# Replacing residues in a minibinder against a peptidase A2 domain protein

The target is a peptidase A2 domain-containing protein from an unclassified Candidatus Omnitrophota bacterium, and the design is a minibinder of 93 residues.

Target sequence: MPEEAILKFPYVREVVRDPISKEVGEACRPIIPVRLIHENISCRFLGLIDSGADECTFPGAIAEFLGHNLTRGKARVFTGIGGAVVSYLHQTDLEISGIRFRTNIYYSNEWNKMGFGLLGQAGFFTHFKVTLDHKNKEALLIRNR

Starting binder: MKKKYINTFSDEEIYRLYLKATKLESSFFSKFFNADNDDGKEEVYNFMKEKIKNVRKILKEEYDEDDEDAKEVIKELKEAEKVIEYIYEKKRR

Here is the predicted structure of the unmutated complex.
Amino acid sequence: MPEEAILKFPYVREVVRDPISKEVGEACRPIIPVRLIHENISCRFLGLIDSGADECTFPGAIAEFLGHNLTRGKARVFTGIGGAVVSYLHQTDLEISGIRFRTNIYYSNEWNKMGFGLLGQAGFFTHFKVTLDHKNKEALLIRNR
Amino acid sequence: MKKKYINTFSDEEIYRLYLKATKLESSFFSKFFNADNDDGKEEVYNFMKEKIKNVRKILKEEYDEDDEDAKEVIKELKEAEKVIEYIYEKKRR
């Protein structure tokens, strides 16, 4: 069988502030750099590897930059404590360390204020075997073929 | 070929700059869309453009002009500026 490349990503440190104690700490997360590509337009962003997310989700403003007509994508309503959130499905190429594949991404303007997107089950985990090594603060990806 | 670990670039220093550039672009979304008013949004925009320009300047000064990895990061920083400019012009209201 052909040898598969192992993509290795150190976790990303984020500075967090406890709102009560006001102490500054760090959270390390499996956040990786990605590229979203549509019709020769690309945008780089960060994606959180999240096996608990059903779908990949990115800011609606990115969809518009890439040339998607945001609201013409298939709409999906997610409900939660804060109310209903509408997301729109568009096919977009996702590129990770030079590995590029077309996948389904949901875009929401409610996600514009997040500093990362979600890499979820349907659009991401179907393309990679993923090891999250929280002790060593690294993620390993092997492409599914 | 042997198993290898790939983080996009051939050395760790260049990869750290690439990751920093990506983090600047992503943090712009968080800071910009969470800003309370137009003055705050403009302040974030100007700050991020300056940060991107400074990283690009460091790359041009500290690396040979024919360094393939440094050229790629410089290209990515120009792309990040385009995204930031688009968002500021279209979404600042």
């Amino acid at each position: 069988m052909p040898e598969e490349a192992i993509l290795k990503f150190p976790y990303v440190r984020e500075v967090v502030r406890d709102p009560i104690s006001k102490e500054v700490g760090e959270a390390c997360r499996p956040i990786i750099p990605v590229r979203l590509i549509h019709e020769n337009i690309s945008c780089r962003f960060l994606g959180l590897i999240d096996s608990g997310a059903d779908e990949c989700t990115f800011p609606g403003a990115i969809a518009e930059f890439l040339g998607h007509n945001l609201t013409r994508g298939k709409a999906r309503v997610f409900t939660g404590i804060g109310g209903a959130v509408v997301s729109y499905l568009h096919q977009t190429d996702l590129e990770i360390s030079g590995i590029r594949f077309r996948t389904n991404i949901y875009y929401s303007n409610e996600w514009n204020k997040m500093g990362f997107g979600l890499l979820g089950q349907a659009g991401f985990f179907t393309h990679f075997k993923v090891t999250l090594d929280h002790k060593n603060k690294e993620a390993l990806l092997i492409r599914n073929r | 070929m042997k198993k290898k670990y790939i983080n996009t670039f051939s050395d760790e220093e260049i990869y750290r700059l690439y990751l920093k550039a990506t983090k600047l672009e992503s943090s712009f979304f968080s800071k910009f869309f969470n800003a309370d008013n137009d003055d705050g949004k403009e302040e974030v925009y100007n700050f991020m453009k300056e940060k991107i320009k400074n990283v690009r300047k460091i790359l041009k000064e500290e690396y040979d002009e024919d360094d393939e990895d440094a050229k790629e990061v410089i290209k990515e920083l120009k792309e990040a500026e385009k995204v930031i400019e688009y968002i500021y012009e279209k979404k600042r209201r």

Every structure here is a computer model, and every effect on binding is predicted from those models rather than measured.

## The site

The binder's first strand pairs with the target's backbone at Ile6. Its first helix runs across the target's Pro10, Pro33, Phe45 and Leu46, then reaches Ile62, Asn112 and Lys113. Its third helix covers the target's Cys43 and Phe65, between salt bridges to Arg35 and Arg44 at one end and Glu64 at the other.

Each round makes replacements in the reference, the best design so far, and is compared with it. The starting binder is the first reference.

## Round 1: E79M and K91Y

All told, the E79M and K91Y variant is predicted to bind the target more strongly. In the third helix, Glu79 has no lasting contact, whereas Met79 grazes the target's Ser42 and Phe65. Tyr91 rests against the target's Ala61, and the salt bridge to Glu64 passes from the binder's Lys91 to its Lys90. The binder's Thr8 loses a hydrogen bond to the target's Ser97.

Covering more nonpolar surface while retaining a salt bridge may explain the gain, though neither replacement can be credited alone. Both enter the reference.

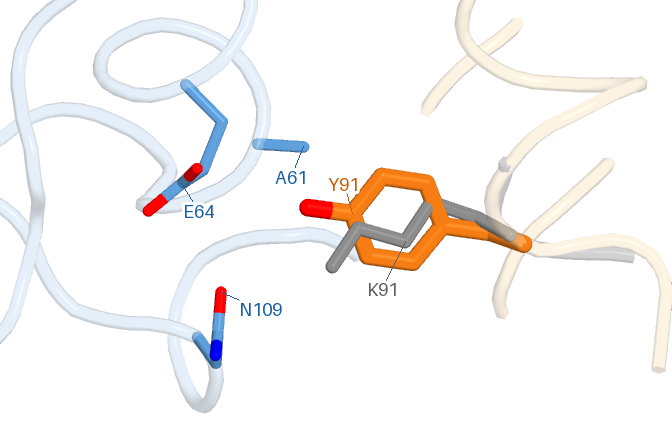
K91Y near the target's Ala61 and Glu64, with the old side chain gray, the new one orange and target residues blue. Here and below, any dashes link polar atoms that lie close in one sampled model; a bond that most other predictions lack is treated as absent in the text.

## Round 2: S26A and Y86F

With S26A and Y86F, predicted binding is essentially unaffected. Each replacement removes a hydroxyl and a hydrogen bond to the target's backbone, at Leu46 and Glu64 respectively. Both side chains keep their packing partners, which suggests that these bonds add little. The reference stays.

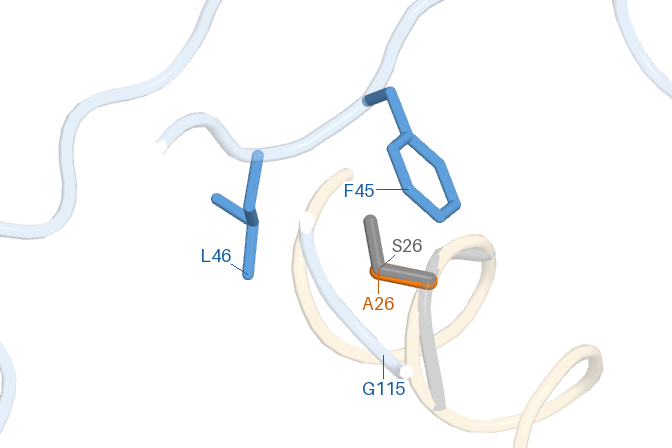
S26A beside the target's Phe45, Leu46 and Gly115.

## Round 3: I6L

The I6L form of the binder is expected to grip the target about as tightly. In the loop after the strand, the binder's Ile6 only skims target residues 6 to 8, and leucine only skims the target's Ser97. One marginal contact gives way to another, and I6L is not kept.

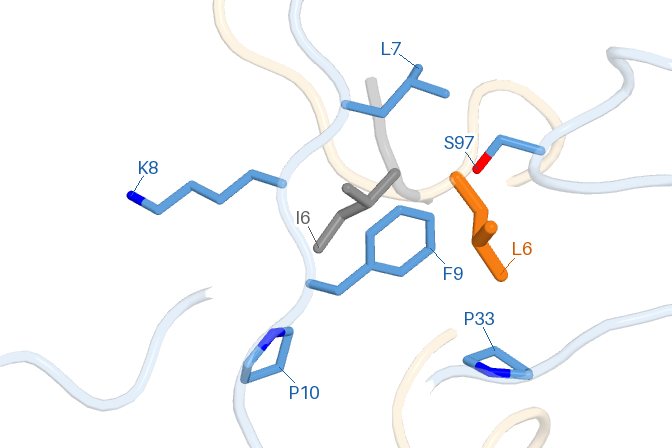
I6L near the target's Leu7, Lys8 and Ser97.

## Round 4: K4H and I6Y

Overall, the K4H and I6Y variant binds much like the reference in the prediction. His4 lacks the backbone hydrogen bond that Lys4 makes with the target's Ile6, while Tyr6 just brushes the target's Lys8. This end of the binder seems tolerant, but neither replacement is adopted.

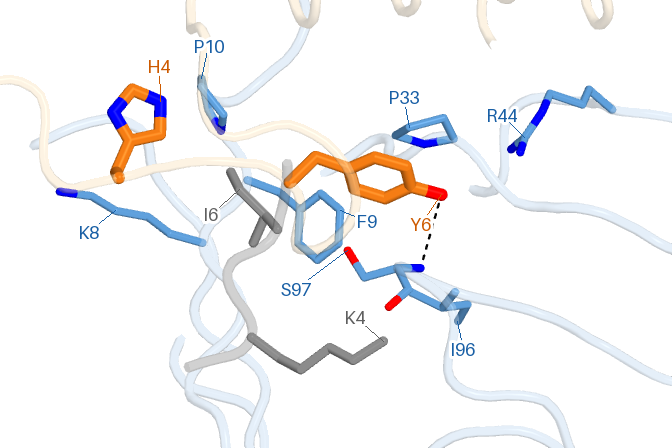
I6Y and K4H with the target's Lys8, Phe9 and Pro10.

## Round 5: Y15I

With Y15I, predicted binding suffers. Tyr15, in the first helix, lies against the target's Pro10, whereas isoleucine finds no stable partner. The binder's Lys23 also leaves the target's Leu46. Aromatic rings stack well on proline, and the shorter, branched side chain probably cannot reach it. Tyr15 stays.

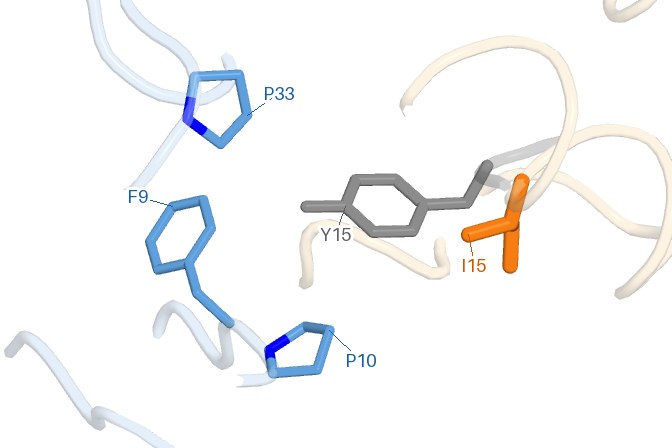
Y15I beside the target's Phe9, Pro10 and Pro33.

## Round 6: K4R and Y86L

The K4R and Y86L form is predicted to grip less tightly. Arg4 preserves the strand pairing and adds contact with the target's Glu3. Leu86 still meets the target's Phe65 but loses both packing and a hydrogen bond at Glu64, which gains a bond from the binder's Tyr91. Losing the ring may be the cost, but the two replacements are not separated, and both are dropped.

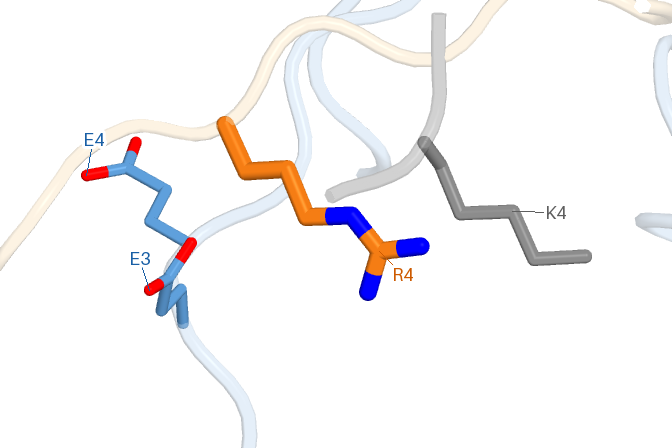
K4R near the target's Glu3 and Glu4, with the old binder laid onto the new pose.

## Round 7: Y5E and I6Y

On balance, the Y5E and I6Y variant is computed to bind about as well as the reference. Glu5 gives up Tyr5's faint contacts with the target's Ile6 and Lys8. Meanwhile Tyr6 settles against the target's Pro10, and the binder's Asn7 bonds to the target's Ser97. Small losses and gains may cancel, and the reference stands.

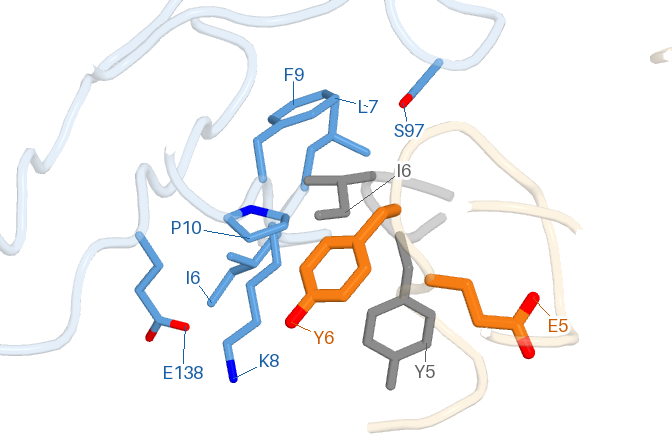
I6Y and Y5E along the target's Ile6, Lys8 and Pro10.

## Round 8: F29D and F33W

With F29D and F33W, predicted binding suffers badly. In the first helix, Phe29 sits on the target's Phe45, Pro59 and Ile62, and Phe33 on its Ala61, Asn112 and Lys113. The variant cannot be placed reliably, so its contacts are unknown. A charged aspartate is plausibly costly in a hydrophobic patch, though the bulkier tryptophan may also contribute. Neither is kept.

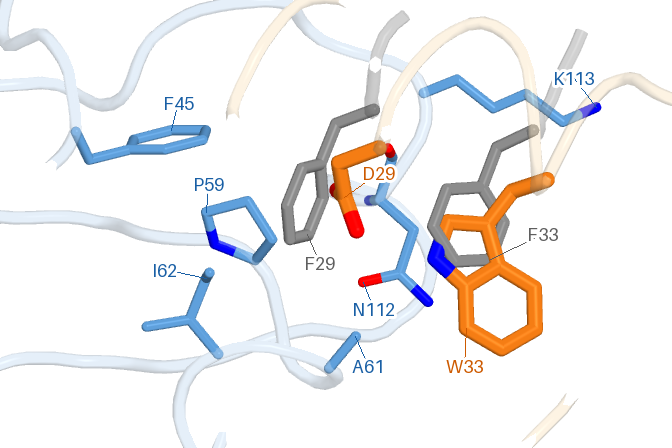
F29D and F33W with the target's Phe45, Pro59, Ile62, Asn112 and Lys113.

## Round 9: F33S and Y91M

The F33S and Y91M form is expected to grip far less tightly. Of Phe33's three target partners, the small serine retains only Lys113, and Met91 loses Tyr91's hold on the target's Ala61. The binder's Tyr18 and Thr22 also lose packing. Removing two rings from around Ala61 probably uncovers nonpolar surface, although their shares are unclear. The reference keeps both rings.

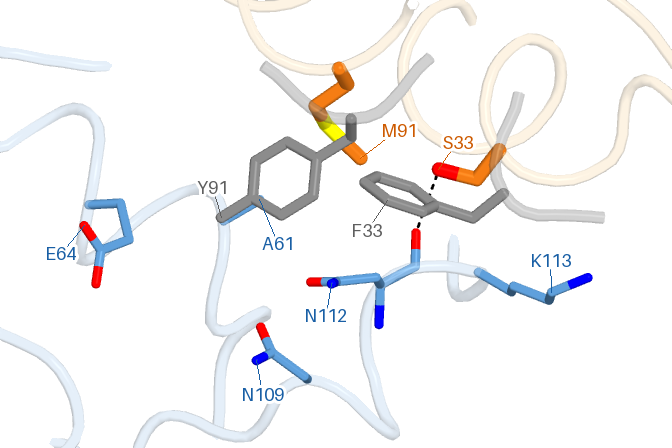
F33S and Y91M around the target's Ala61, Asn112 and Lys113.

## Round 10: I6V and Y86F

All told, the I6V and Y86F variant shows about the same predicted binding. Val6 makes a backbone hydrogen bond with the target's Ile6. Phe86 loses the bond to the target's Glu64 but still lies against it and Phe65. With no clear net benefit, neither replacement goes forward.

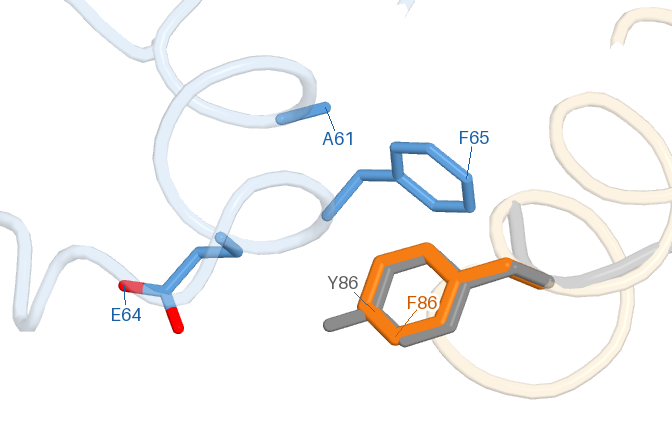
Y86F beside the target's Ala61, Glu64 and Phe65.

## Round 11: F33M

With F33M alone, computed binding falls sharply. Methionine reaches the target's Asn112 and Lys113 but no longer Ala61. Elsewhere, the binder's Tyr86 loses its hydrogen bond, and new contacts from its Tyr5, Thr8 and Ser26 do not compensate. A flexible hydrophobic chain is apparently a poor substitute for the flat ring, so Phe33 stays.

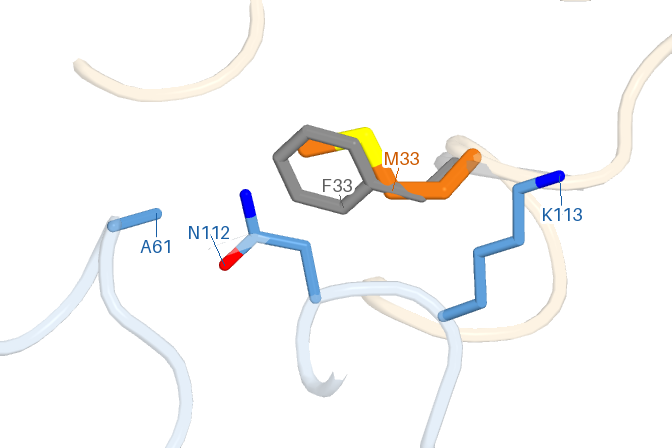
F33M among the target's Ala61, Asn112 and Lys113.

## Round 12: Y18K and Y86N

The Y18K and Y86N form is modelled to grip about as tightly. Lys18 loses Tyr18's contacts with the target's Pro33 and Arg44, and Asn86 retains only the target's Phe65. The binder's Tyr15 newly meets the target's Phe9, but the contacts do not really explain this tolerance. It cautions against blaming round 6 simply on the missing ring at position 86. The reference is unchanged.

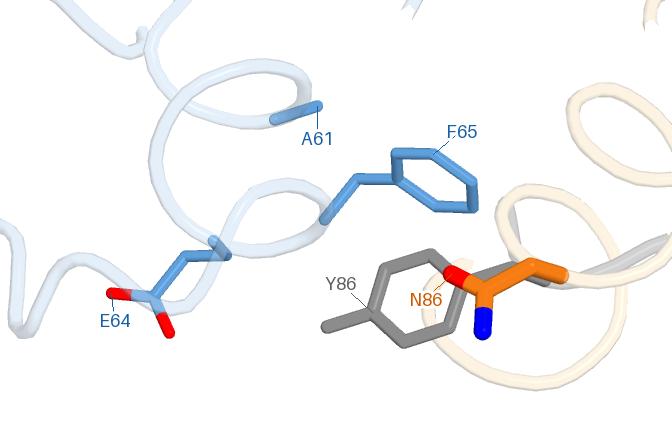
Y86N near the target's Glu64 and Phe65.

## Round 13: Y86F

Taken alone, the Y86F variant is predicted to bind much as the reference does. The ring still covers the target's Glu64 and Phe65 without the hydrogen bond to the Glu64 backbone. This supports rounds 2 and 10: the hydroxyl seems dispensable, perhaps because water can take its place. The reference retains Tyr86.

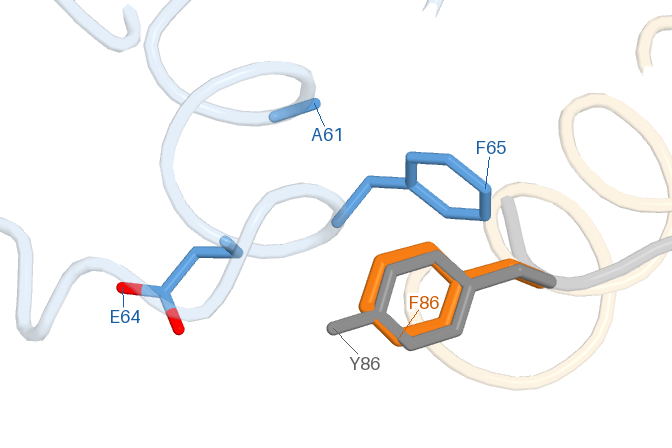
Y86F against the target's Glu64 and Phe65.

## Round 14: F33H

With F33H, modelled binding weakens. Histidine keeps the target's Asn112 and Lys113 but, like serine and methionine, misses Ala61. It costs less than methionine, suggesting that a flat ring helps and that a larger, nonpolar one fits better still. Phe33 remains.

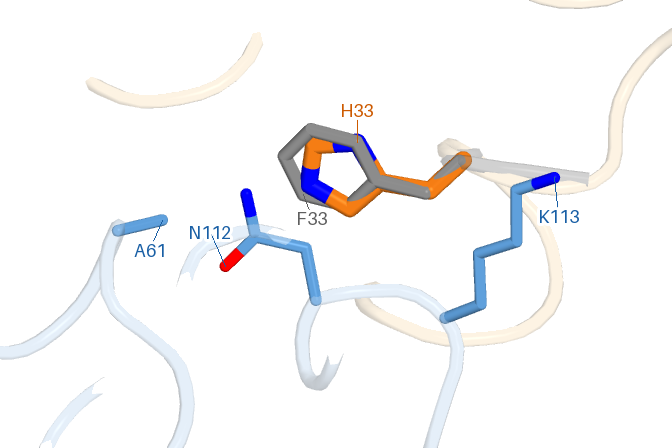
F33H with the target's Ala61, Asn112 and Lys113.

## Round 15: E25N

The E25N form is predicted to grip the target more tightly. In the first helix, Glu25 leans on the target's Arg44 without a salt bridge. Asn25 instead hydrogen-bonds to that residue's backbone and touches the target's Phe45. The binder's Ser26 gains a bond to the target's Gly115 backbone and its Phe29 reaches Ala61, while its Tyr18 and Leu19 lose packing.

Asparagine is shorter than glutamate and can donate a hydrogen bond, which may let this stretch of helix sit closer. E25N joins the reference.

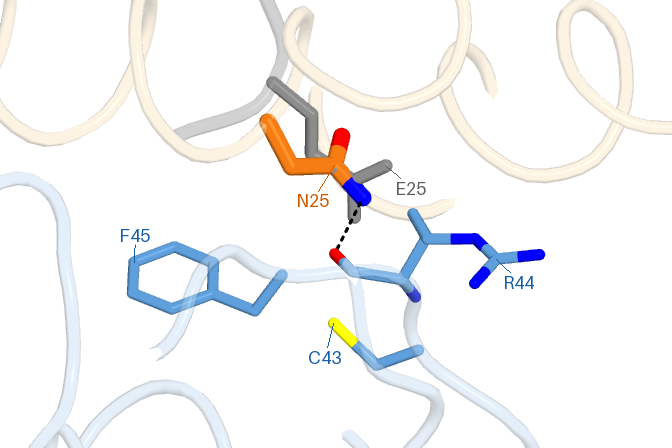
E25N beside the target's Cys43, Arg44 and Phe45.

## Round 16: I6L

Against the new reference, the I6L variant is expected to bind about the same. The binder's Ile6 grazes the target's Lys8 and Ser97, whereas leucine rests on its Phe9. As in round 3, changing partners makes little difference, and isoleucine stays.

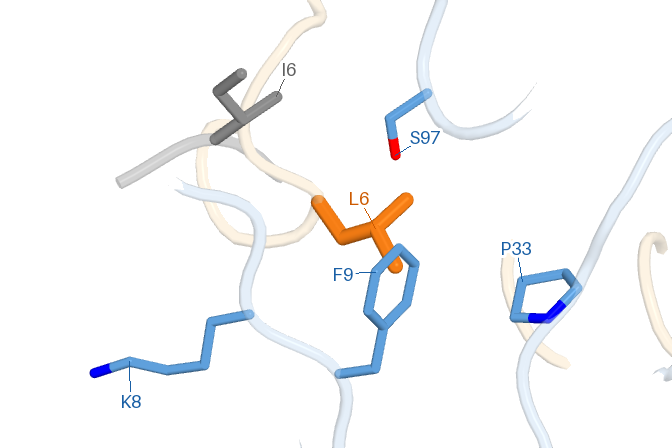
I6L near the target's Lys8, Phe9 and Ser97, with the old binder laid onto the new pose.

## The final design

The best design is that of round 15, carrying E25N, E79M and K91Y. It is predicted to bind far better than the starting binder, and its interface is modelled with confidence.

Final binder: MKKKYINTFSDEEIYRLYLKATKLNSSFFSKFFNADNDDGKEEVYNFMKEKIKNVRKILKEEYDEDDEDAKEVIKELKMAEKVIEYIYEKYRR

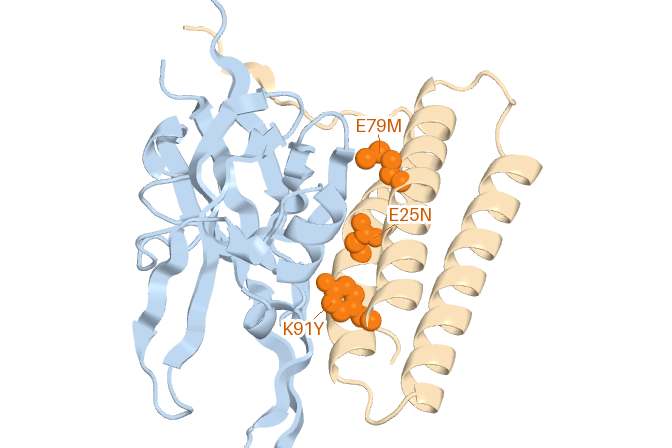
The final complex, with the target pale blue, the binder pale orange and the side chains of E25N, E79M and K91Y as orange spheres.

## What this target wants from a binder

The predictions favor nonpolar rings over the target's Phe45, Pro59, Ala61 and Ile62, extending to Asn112 and Lys113. The clearest case is the binder's Phe33, while Phe29 looks important from its contacts and one paired change. Binder position 25 does better with a short, neutral amide that bonds to the target's backbone, and position 15 prefers tyrosine to isoleucine, though Tyr15 is not among the final contacts.

On the third helix, the predictions favor Met79 and Tyr91 as a pair. Alongside them, Val83 and Ile87 supply nonpolar packing, Glu76 pairs with the target's Arg35 and Arg44, and Lys90 with its Glu64. Binder position 6 and the hydroxyl of Tyr86 appear to matter little.

The changes to avoid are smaller, more polar or more flexible side chains at position 33, isoleucine at position 15, and the combinations F29D with F33W and K4R with Y86L.